The target is the ubiquitin-like protein NEDD8: MLIKVKTLTGKEIEIDIEPTDKVDRIKERVEEKEGIPPQQQRLIFSGKQMNDDKTAQDYKVQGGSVLHLVLALRGGQH

The starting nanobody, numbered sequentially rather than by an antibody scheme: QVQLQESGGGLVQAGGSLRLSCAASGSTFNIELMGWYRQAPGKQREFVAISFEDGTLLAGSVKGRFTISRDNAKNTVYLQMNSLEPEDTAVYYCNVWVRNQEYWGQGTQVTVSA

Modelled complex:
């Protein structure tokens, strides 16, 4: 299913995932497109940070869902 | 549909303070994110702050001077702006995500005079 990942600067990328994909795998897909290591990524859906060990379906992510990408404090101005 | 009402903008001298408010109304259950962006003349819109269930985030340029808070009972987000500088002059826009849909306010002008 296709989902969107949106940054705070308004950049939006599209990734193809399976409902059974874990969040750490989703972060790897983001790394492939943006070059941001998964350990620097925080993904937010439904207002909550997503845990690496949970799956997309655990958070009820659907086709067309927007995940918000926030960088860990080390990635931006302090 | 969700409607956003911003308030609290105005003219202030450098070193002063303002508090912006944004109230969301309409179909407002399941608010995911509430936050603020700003756009100065001739510049691109930039992130200022967001509030989500697990925390807040502020842009580095306003960290330590601005704070963001949220009253969930009123579906209202606030931006407390202290130690204002002329560089903070911009139109400030409320940004809200409800049920994975984005909404923007019409903006409130903040002008900081030297």
């Amino acid at each position: 299913m296709l989902i969107k990942v949106k940054t705070l600067t308004g950049k939006e990328i599209e990734i193809d995932i399976e409902p059974t994909d874990k969040v750490d795998r989703i972060k790897e897909r983001v790394e492939e497109k943006e070059g941001i290591p998964p350990q620097q990524q925080r993904l937010i859906f439904s207002g909550k940070q997503m845990n690496d060990d949970k799956t997309a379906q655990d958070y009820k992510v659907q086709g067309g869902s927007v995940l918000h990408l926030v960088l860990a404090l080390r990635g931006g101005q302090h | 549909q969700v409607q956003l009402q911003e308030s609290g903008g105005g003219l202030v001298q450098a070193g002063g303070s303002l508090r912006l408010s944004c109230a969301a109304s309409g179909s407002t259950f399941n608010i995911e994110l509430m936050g603020w962006y700003r756009q100065a003349p001739g510049k691109q819109r930039e992130f200022v702050a967001i509030s989500f269930e697990d925390g807040t985030l502020l842009a580095g340029s306003v960290k330590g001077r601005f704070t963001i808070s949220r009253d969930n009972a009123k579906n209202t987000v606030y931006l407390q702006m202290n130690s204002l500088e002329p560089e903070d002059t911009a139109v400030y826009y409320c940004n809200v995500w409800v049920r994975n849909q984005e909404y923007w306010g019409q903006g409130t002008q903040v002008t900081v005079s030297a």

All structures and outcomes here are computed predictions, and none has been tested in the laboratory.

## Variant 1: position 32

Mutating the nanobody's E to Q at position 32, in CDR1, is predicted to weaken binding greatly. E32 rests against the target's S46, whereas the variant cannot be placed reliably on NEDD8. The mutation removes a charge with little change in shape, but E32 has no salt bridge to lose, so its contacts leave the result unexplained.

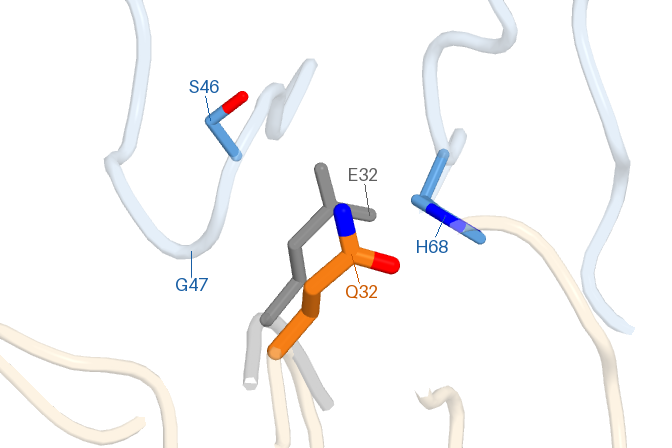
E to Q at position 32, with the old side chain gray, the new one orange, and target residues S46, G47 and H68 blue. The close-ups each come from a single predicted structure, whose polar contacts are dashed; the discussion ignores those that don't recur across predictions.

## Variant 2: position 52

With F to Q at position 52, in CDR2, predicted binding weakens sharply. The original ring lies against the target's I44, G47 and Q49, and the variant has no dependable bound structure. A flexible, polar glutamine is probably a poor cover for hydrophobic I44.

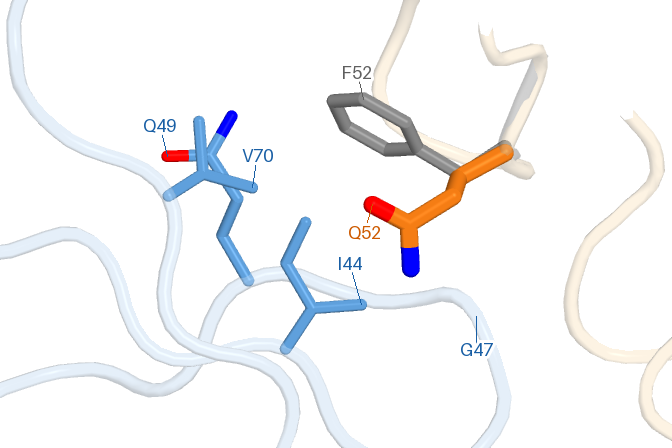
F to Q at position 52, overlaid on the earlier pose, near target I44, G47, Q49 and V70.

## Variant 3: positions 50, 52 and 53

Three CDR2 mutations, I to M at position 50, F to Q at 52 and E to Y at 53, are predicted to weaken binding severely. Originally, I50 grazes the target's L8 and V70, and E53 meets its G47 and K48. The variant's placement is uncertain. Glutamine at 52 is damaging alone, so we learn little about the other two.

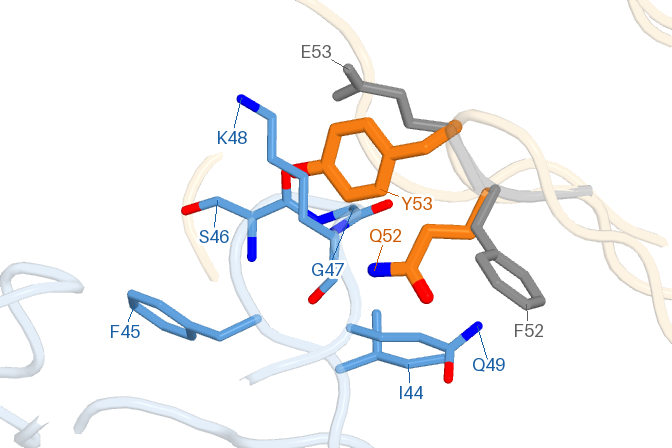
F to Q at 52 and E to Y at 53, overlaid on the earlier pose, near target I44 through Q49.

## Variant 4: position 53

Changing E to P at position 53 leads to much weaker predicted binding. E53 forms a backbone-to-backbone hydrogen bond with the target's G47 and leans on K48, while the variant finds no convincing fit. Proline lacks a backbone NH and restricts the chain's shape, either of which could disrupt this pairing.

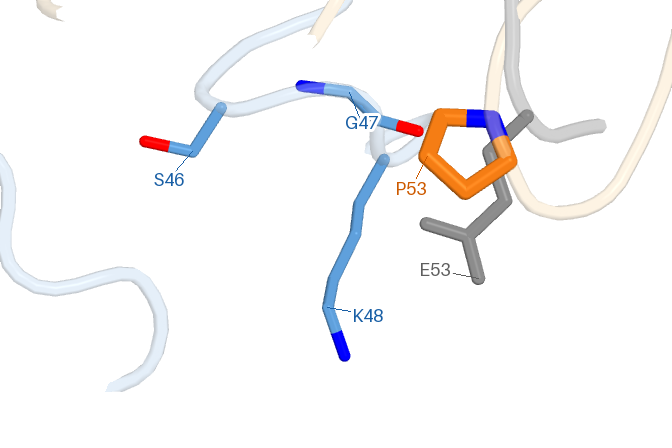
E to P at position 53, near target S46, G47 and K48.

## Variant 5: position 100

In CDR3, N to Q at position 100 is predicted to strengthen binding. Both residues touch the target's V66 and hydrogen-bond to its backbone, but glutamine also reaches F45. Its extra methylene may let the same amide group sit more comfortably. This becomes the best design so far.

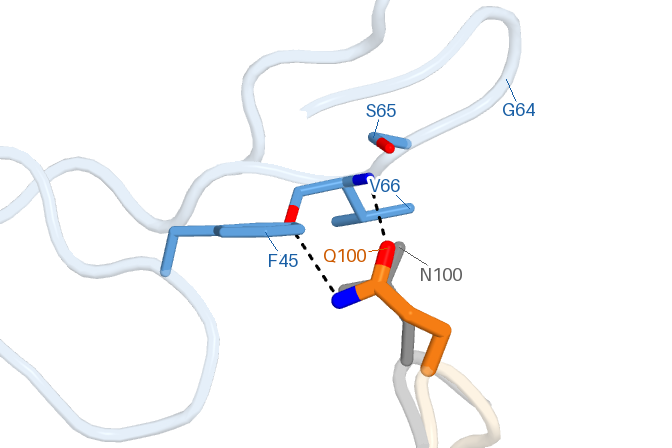
N to Q at position 100, near target F45, G64, S65 and V66.

## Variant 6: positions 32, 97 and 100

Combining E to F at position 32, W to S at 97 and Q to I at 100 weakens predicted binding drastically. No trustworthy complex emerges. Serine is too small to replace W97 across the target's K6, V66 and H68, and isoleucine's side chain cannot hydrogen-bond to V66. Any of the three mutations could contribute.

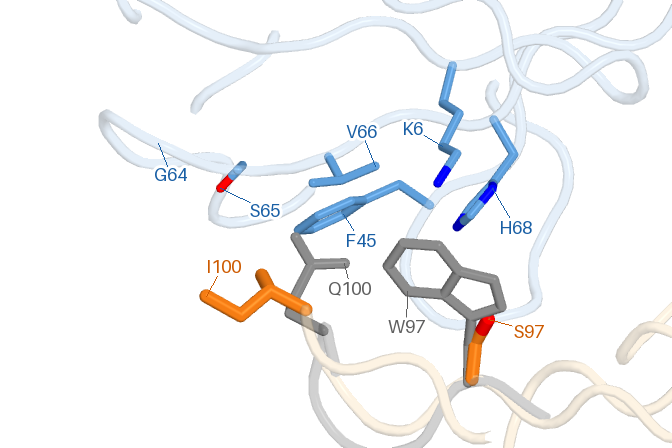
W to S at 97 and Q to I at 100, overlaid on the earlier pose, near target K6, F45, V66 and H68.

## Variant 7: position 97

On its own, W to L at position 97 is predicted to weaken binding greatly. Tryptophan spans the target's K6, V66 and H68, but the leucine variant cannot be positioned with confidence. Hydrophobicity alone seems insufficient where a broad, flat ring lay.

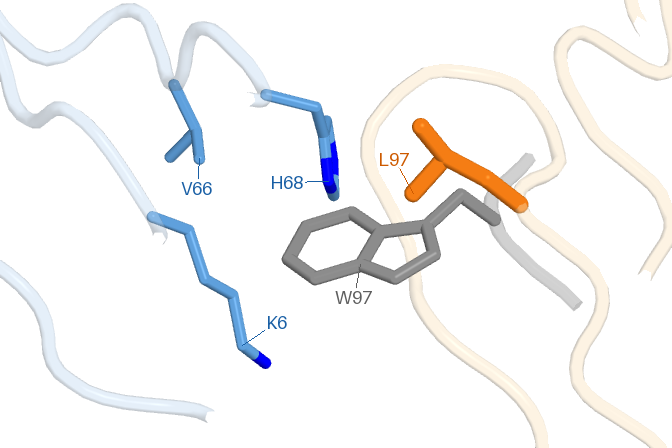
W to L at position 97, near target K6, V66 and H68.

## Variant 8: position 32

For E to Y at position 32, the prediction is far weaker binding. Tyrosine keeps the contact with the target's S46 and adds G47, which the nanobody's E53 now packs against too. Meanwhile, the nanobody's D54 loses its hydrogen bond to the backbone of target Q49. These small shifts do not readily explain so large a loss.

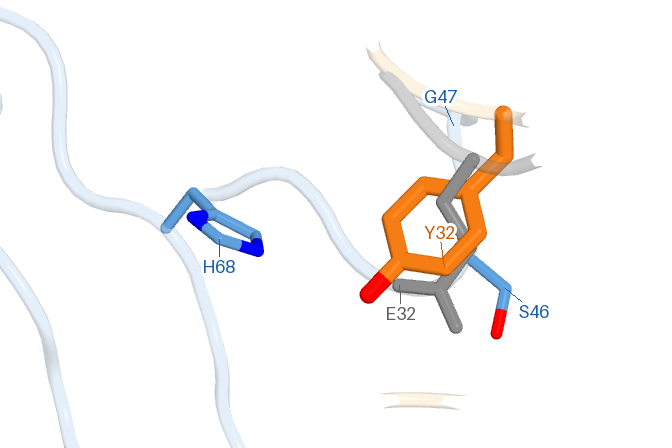
E to Y at position 32, near target S46, G47 and H68.

## Variant 9: position 52

Mutating F to W at position 52 strengthens predicted binding. Like phenylalanine, tryptophan covers the target's I44 and G47, but it extends to R42 and V70 as well, probably burying more nonpolar surface. The nanobody's D54 again loses its bond to Q49, so that bond appears dispensable. W52 joins Q100 in the best design so far.

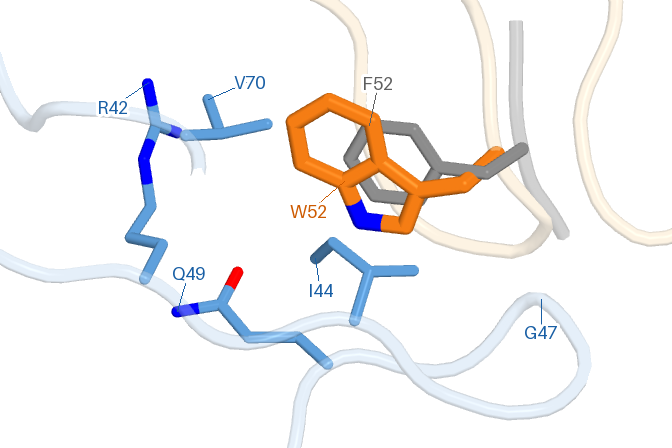
F to W at position 52, near target R42, I44, G47, Q49 and V70.

## Variant 10: positions 32, 97 and 100

Together, E to S at position 32, W to H at 97 and Q to V at 100 are predicted to weaken binding markedly. On the target, serine still touches S46, histidine retains K6 and H68 but misses V66, and valine touches V66 without the hydrogen bond. The nanobody's E53 also stops packing against K48. These losses may add up, but we cannot separate them.

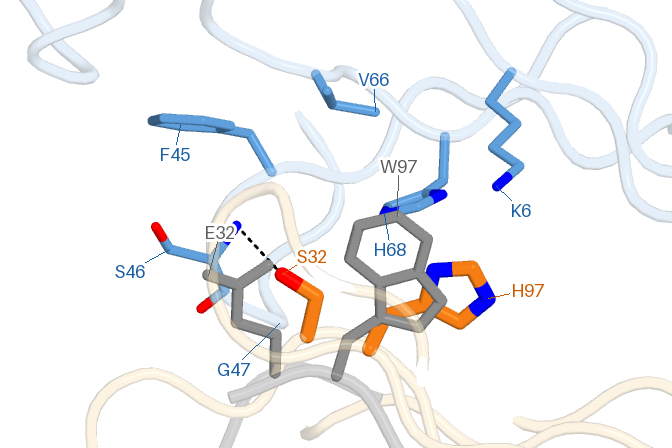
W to H at 97 and E to S at 32, near target K6, S46, V66 and H68.

## Variant 11: positions 50, 53 and 100

Predicted binding is much weaker with I to T at position 50, E to Q at 53 and Q to F at 100. In the best design so far, these positions respectively pack against the target's L8, form a salt bridge with K48 and hydrogen-bond to V66. The variant has no reliable placement. Each replacement removes chemistry suited to its partner, so the cause remains open.

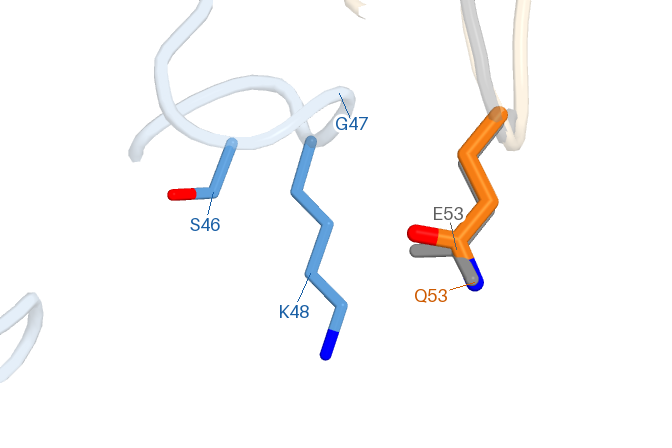
E to Q at position 53, near target S46, G47 and K48.

## Variant 12: positions 32, 52 and 100

The set of E to R at position 32, W to T at 52 and Q to S at 100 is predicted to weaken binding severely. How the variant would sit on NEDD8 is unresolved. Losing the ring over the target's I44 is a plausible cause, though the charge reversal at 32 and the shorter reach at 100 may also matter.

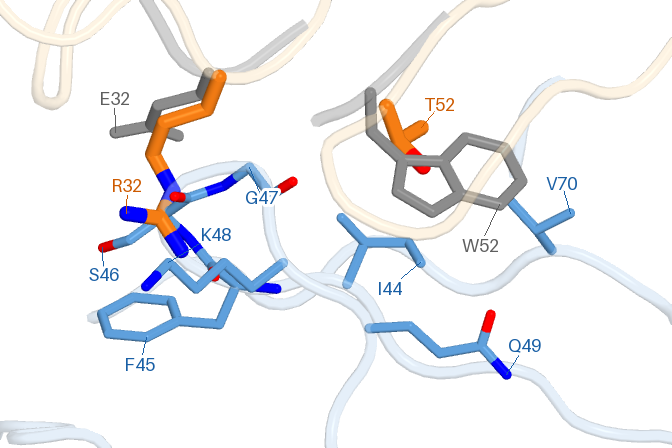
W to T at 52 and E to R at 32, overlaid on the earlier pose, near target I44 through Q49 and V70.

## Variant 13: position 97

Exchanging W to Y at position 97 is predicted to weaken binding. Tyrosine stays against the target's H68 and hydrogen-bonds to K6, but no longer packs on K6 or V66. The loss is milder than with leucine, suggesting that a smaller aromatic ring partly substitutes for tryptophan.

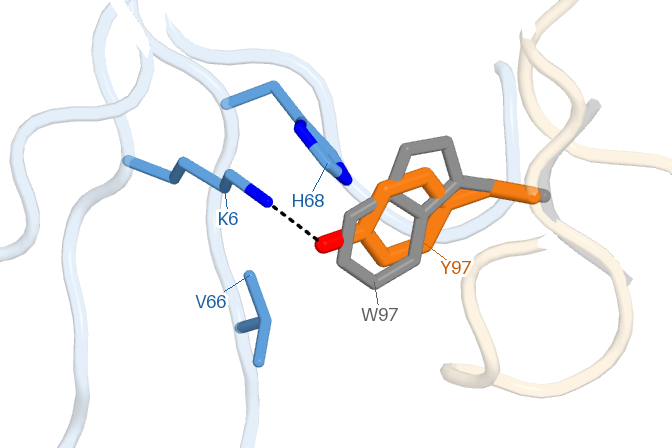
W to Y at position 97, near target K6, V66 and H68.

## Variant 14: positions 30, 53 and 57

With N to G at position 30, E to D at 53 and L to F at 57, predicted binding strengthens. Position 30, in CDR1, has no stable target contact before or after. Aspartate keeps the backbone bond to the target's G47 and the salt bridge with K48, while its packing shifts from K48 to G47. In CDR2, leucine touches only the target's V70, whereas phenylalanine adds L8 and G76. Wider hydrophobic coverage could explain the gain, but no mutation is isolated. All three enter the best design so far.

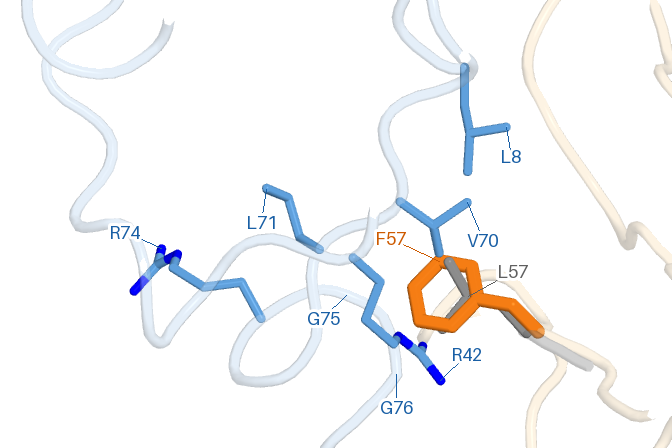
L to F at position 57, near target L8, V70, L71 and G76.

## Variant 15: positions 32, 53 and 57

Making E to R at position 32, D to E at 53 and F to Y at 57 is predicted to weaken binding greatly. Arginine still meets the target's S46, glutamate touches K48 without a salt bridge, and tyrosine trades G76 for L71. Since earlier designs tolerate E53, suspicion falls more on the reversed charge at 32 or the added hydroxyl at 57.

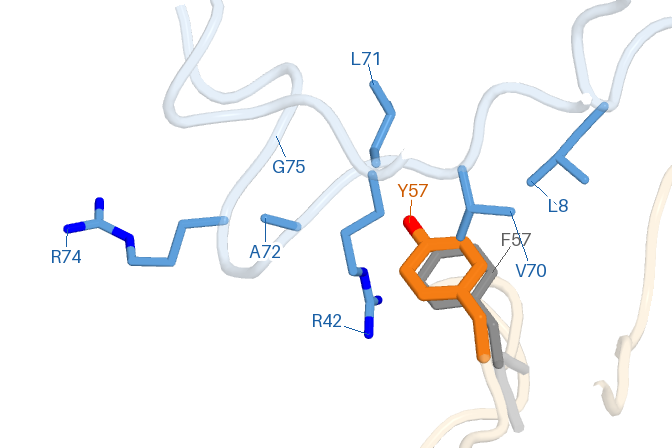
F to Y at position 57, near target L8, V70, L71 and G75.

## Variant 16: positions 53, 58 and 100

A large drop in predicted binding follows D to H at position 53, L to I at 58 and Q to D at 100. Histidine keeps the backbone bond to the target's G47 but loses the K48 salt bridge. Neither residue at 58 makes steady contact. Aspartate at 100 touches the target's V66 without the hydrogen bond, perhaps because it lacks an amide donor. Either polar loss could matter.

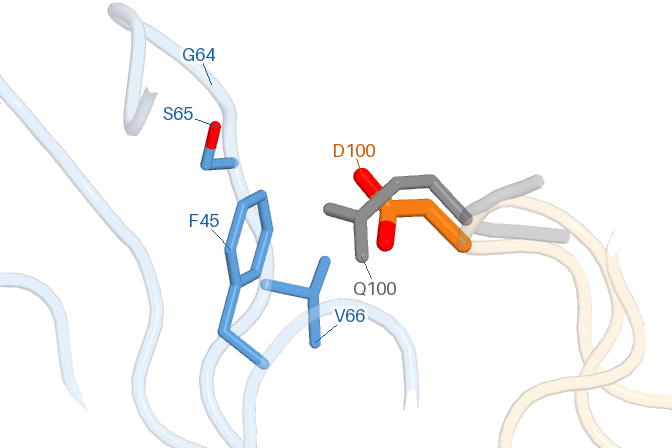
Q to D at position 100, near target F45, G64, S65 and V66.

## Variant 17: position 97

Finally, W to D at position 97 is predicted to weaken binding sharply. Aspartate hydrogen-bonds to the target's H68 but gives up the packing against K6, V66 and H68. One polar bond apparently cannot replace a large ring's surface.

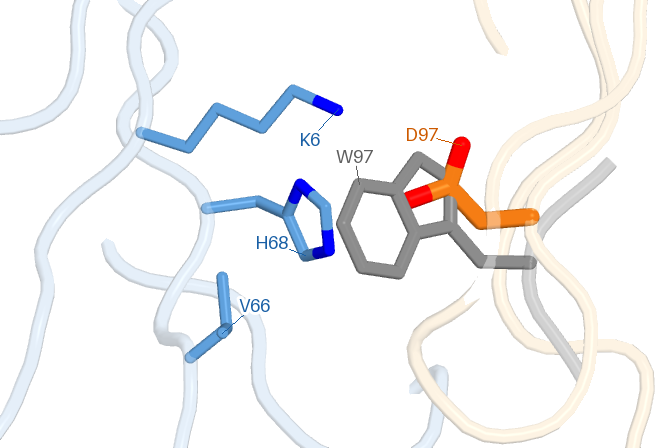
W to D at position 97, near target K6, V66 and H68.

## The resulting design

The best design overall is variant 14, which carries G30, W52, D53, F57 and Q100. Its interface is modelled with confidence, and it is predicted to bind far more strongly than the starting nanobody.

Its sequence: QVQLQESGGGLVQAGGSLRLSCAASGSTFGIELMGWYRQAPGKQREFVAISWDDGTFLAGSVKGRFTISRDNAKNTVYLQMNSLEPEDTAVYYCNVWVRQQEYWGQGTQVTVSA

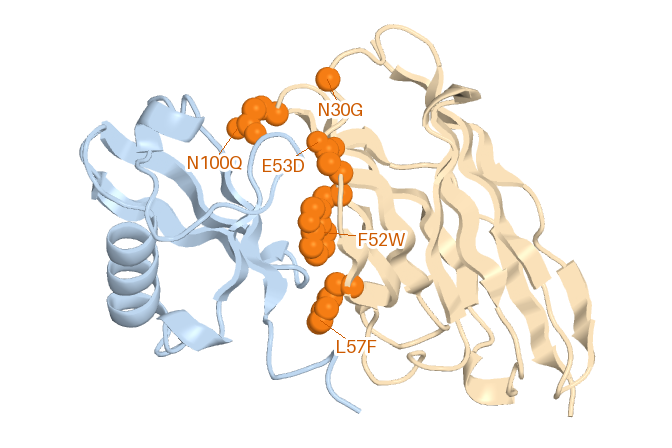
The final complex, with NEDD8 pale blue, the nanobody pale orange, and side chains that differ from the start as orange spheres.

## What NEDD8 asks of a binder

The predictions favor large aromatic side chains on NEDD8's hydrophobic face. Nanobody W97 covers the target's K6, V66 and H68, and every replacement tried fares worse. W52 covers I44 and G47, although its reach to R42 and V70 does not persist in the final model. F57 lies against L8, V70 and G76, with its benefit seen only in combination. Nanobody F47 and I50 also pack on L8, and L33 on H68.

Around this core, the predictions favor well-matched polar groups. An acidic residue at nanobody position 53 pairs with the target's K48 while its backbone bonds to G47, and glutamine at 100 bonds to the backbone of V66. Nanobody Y37, bonded to the backbone of L8, and E102, paired with K6, are never varied.

The predictions argue against small or nonaromatic residues at 52 and 97, proline at 53, and replacing E32, whose modest contact with the target's S46 does not explain its apparent importance.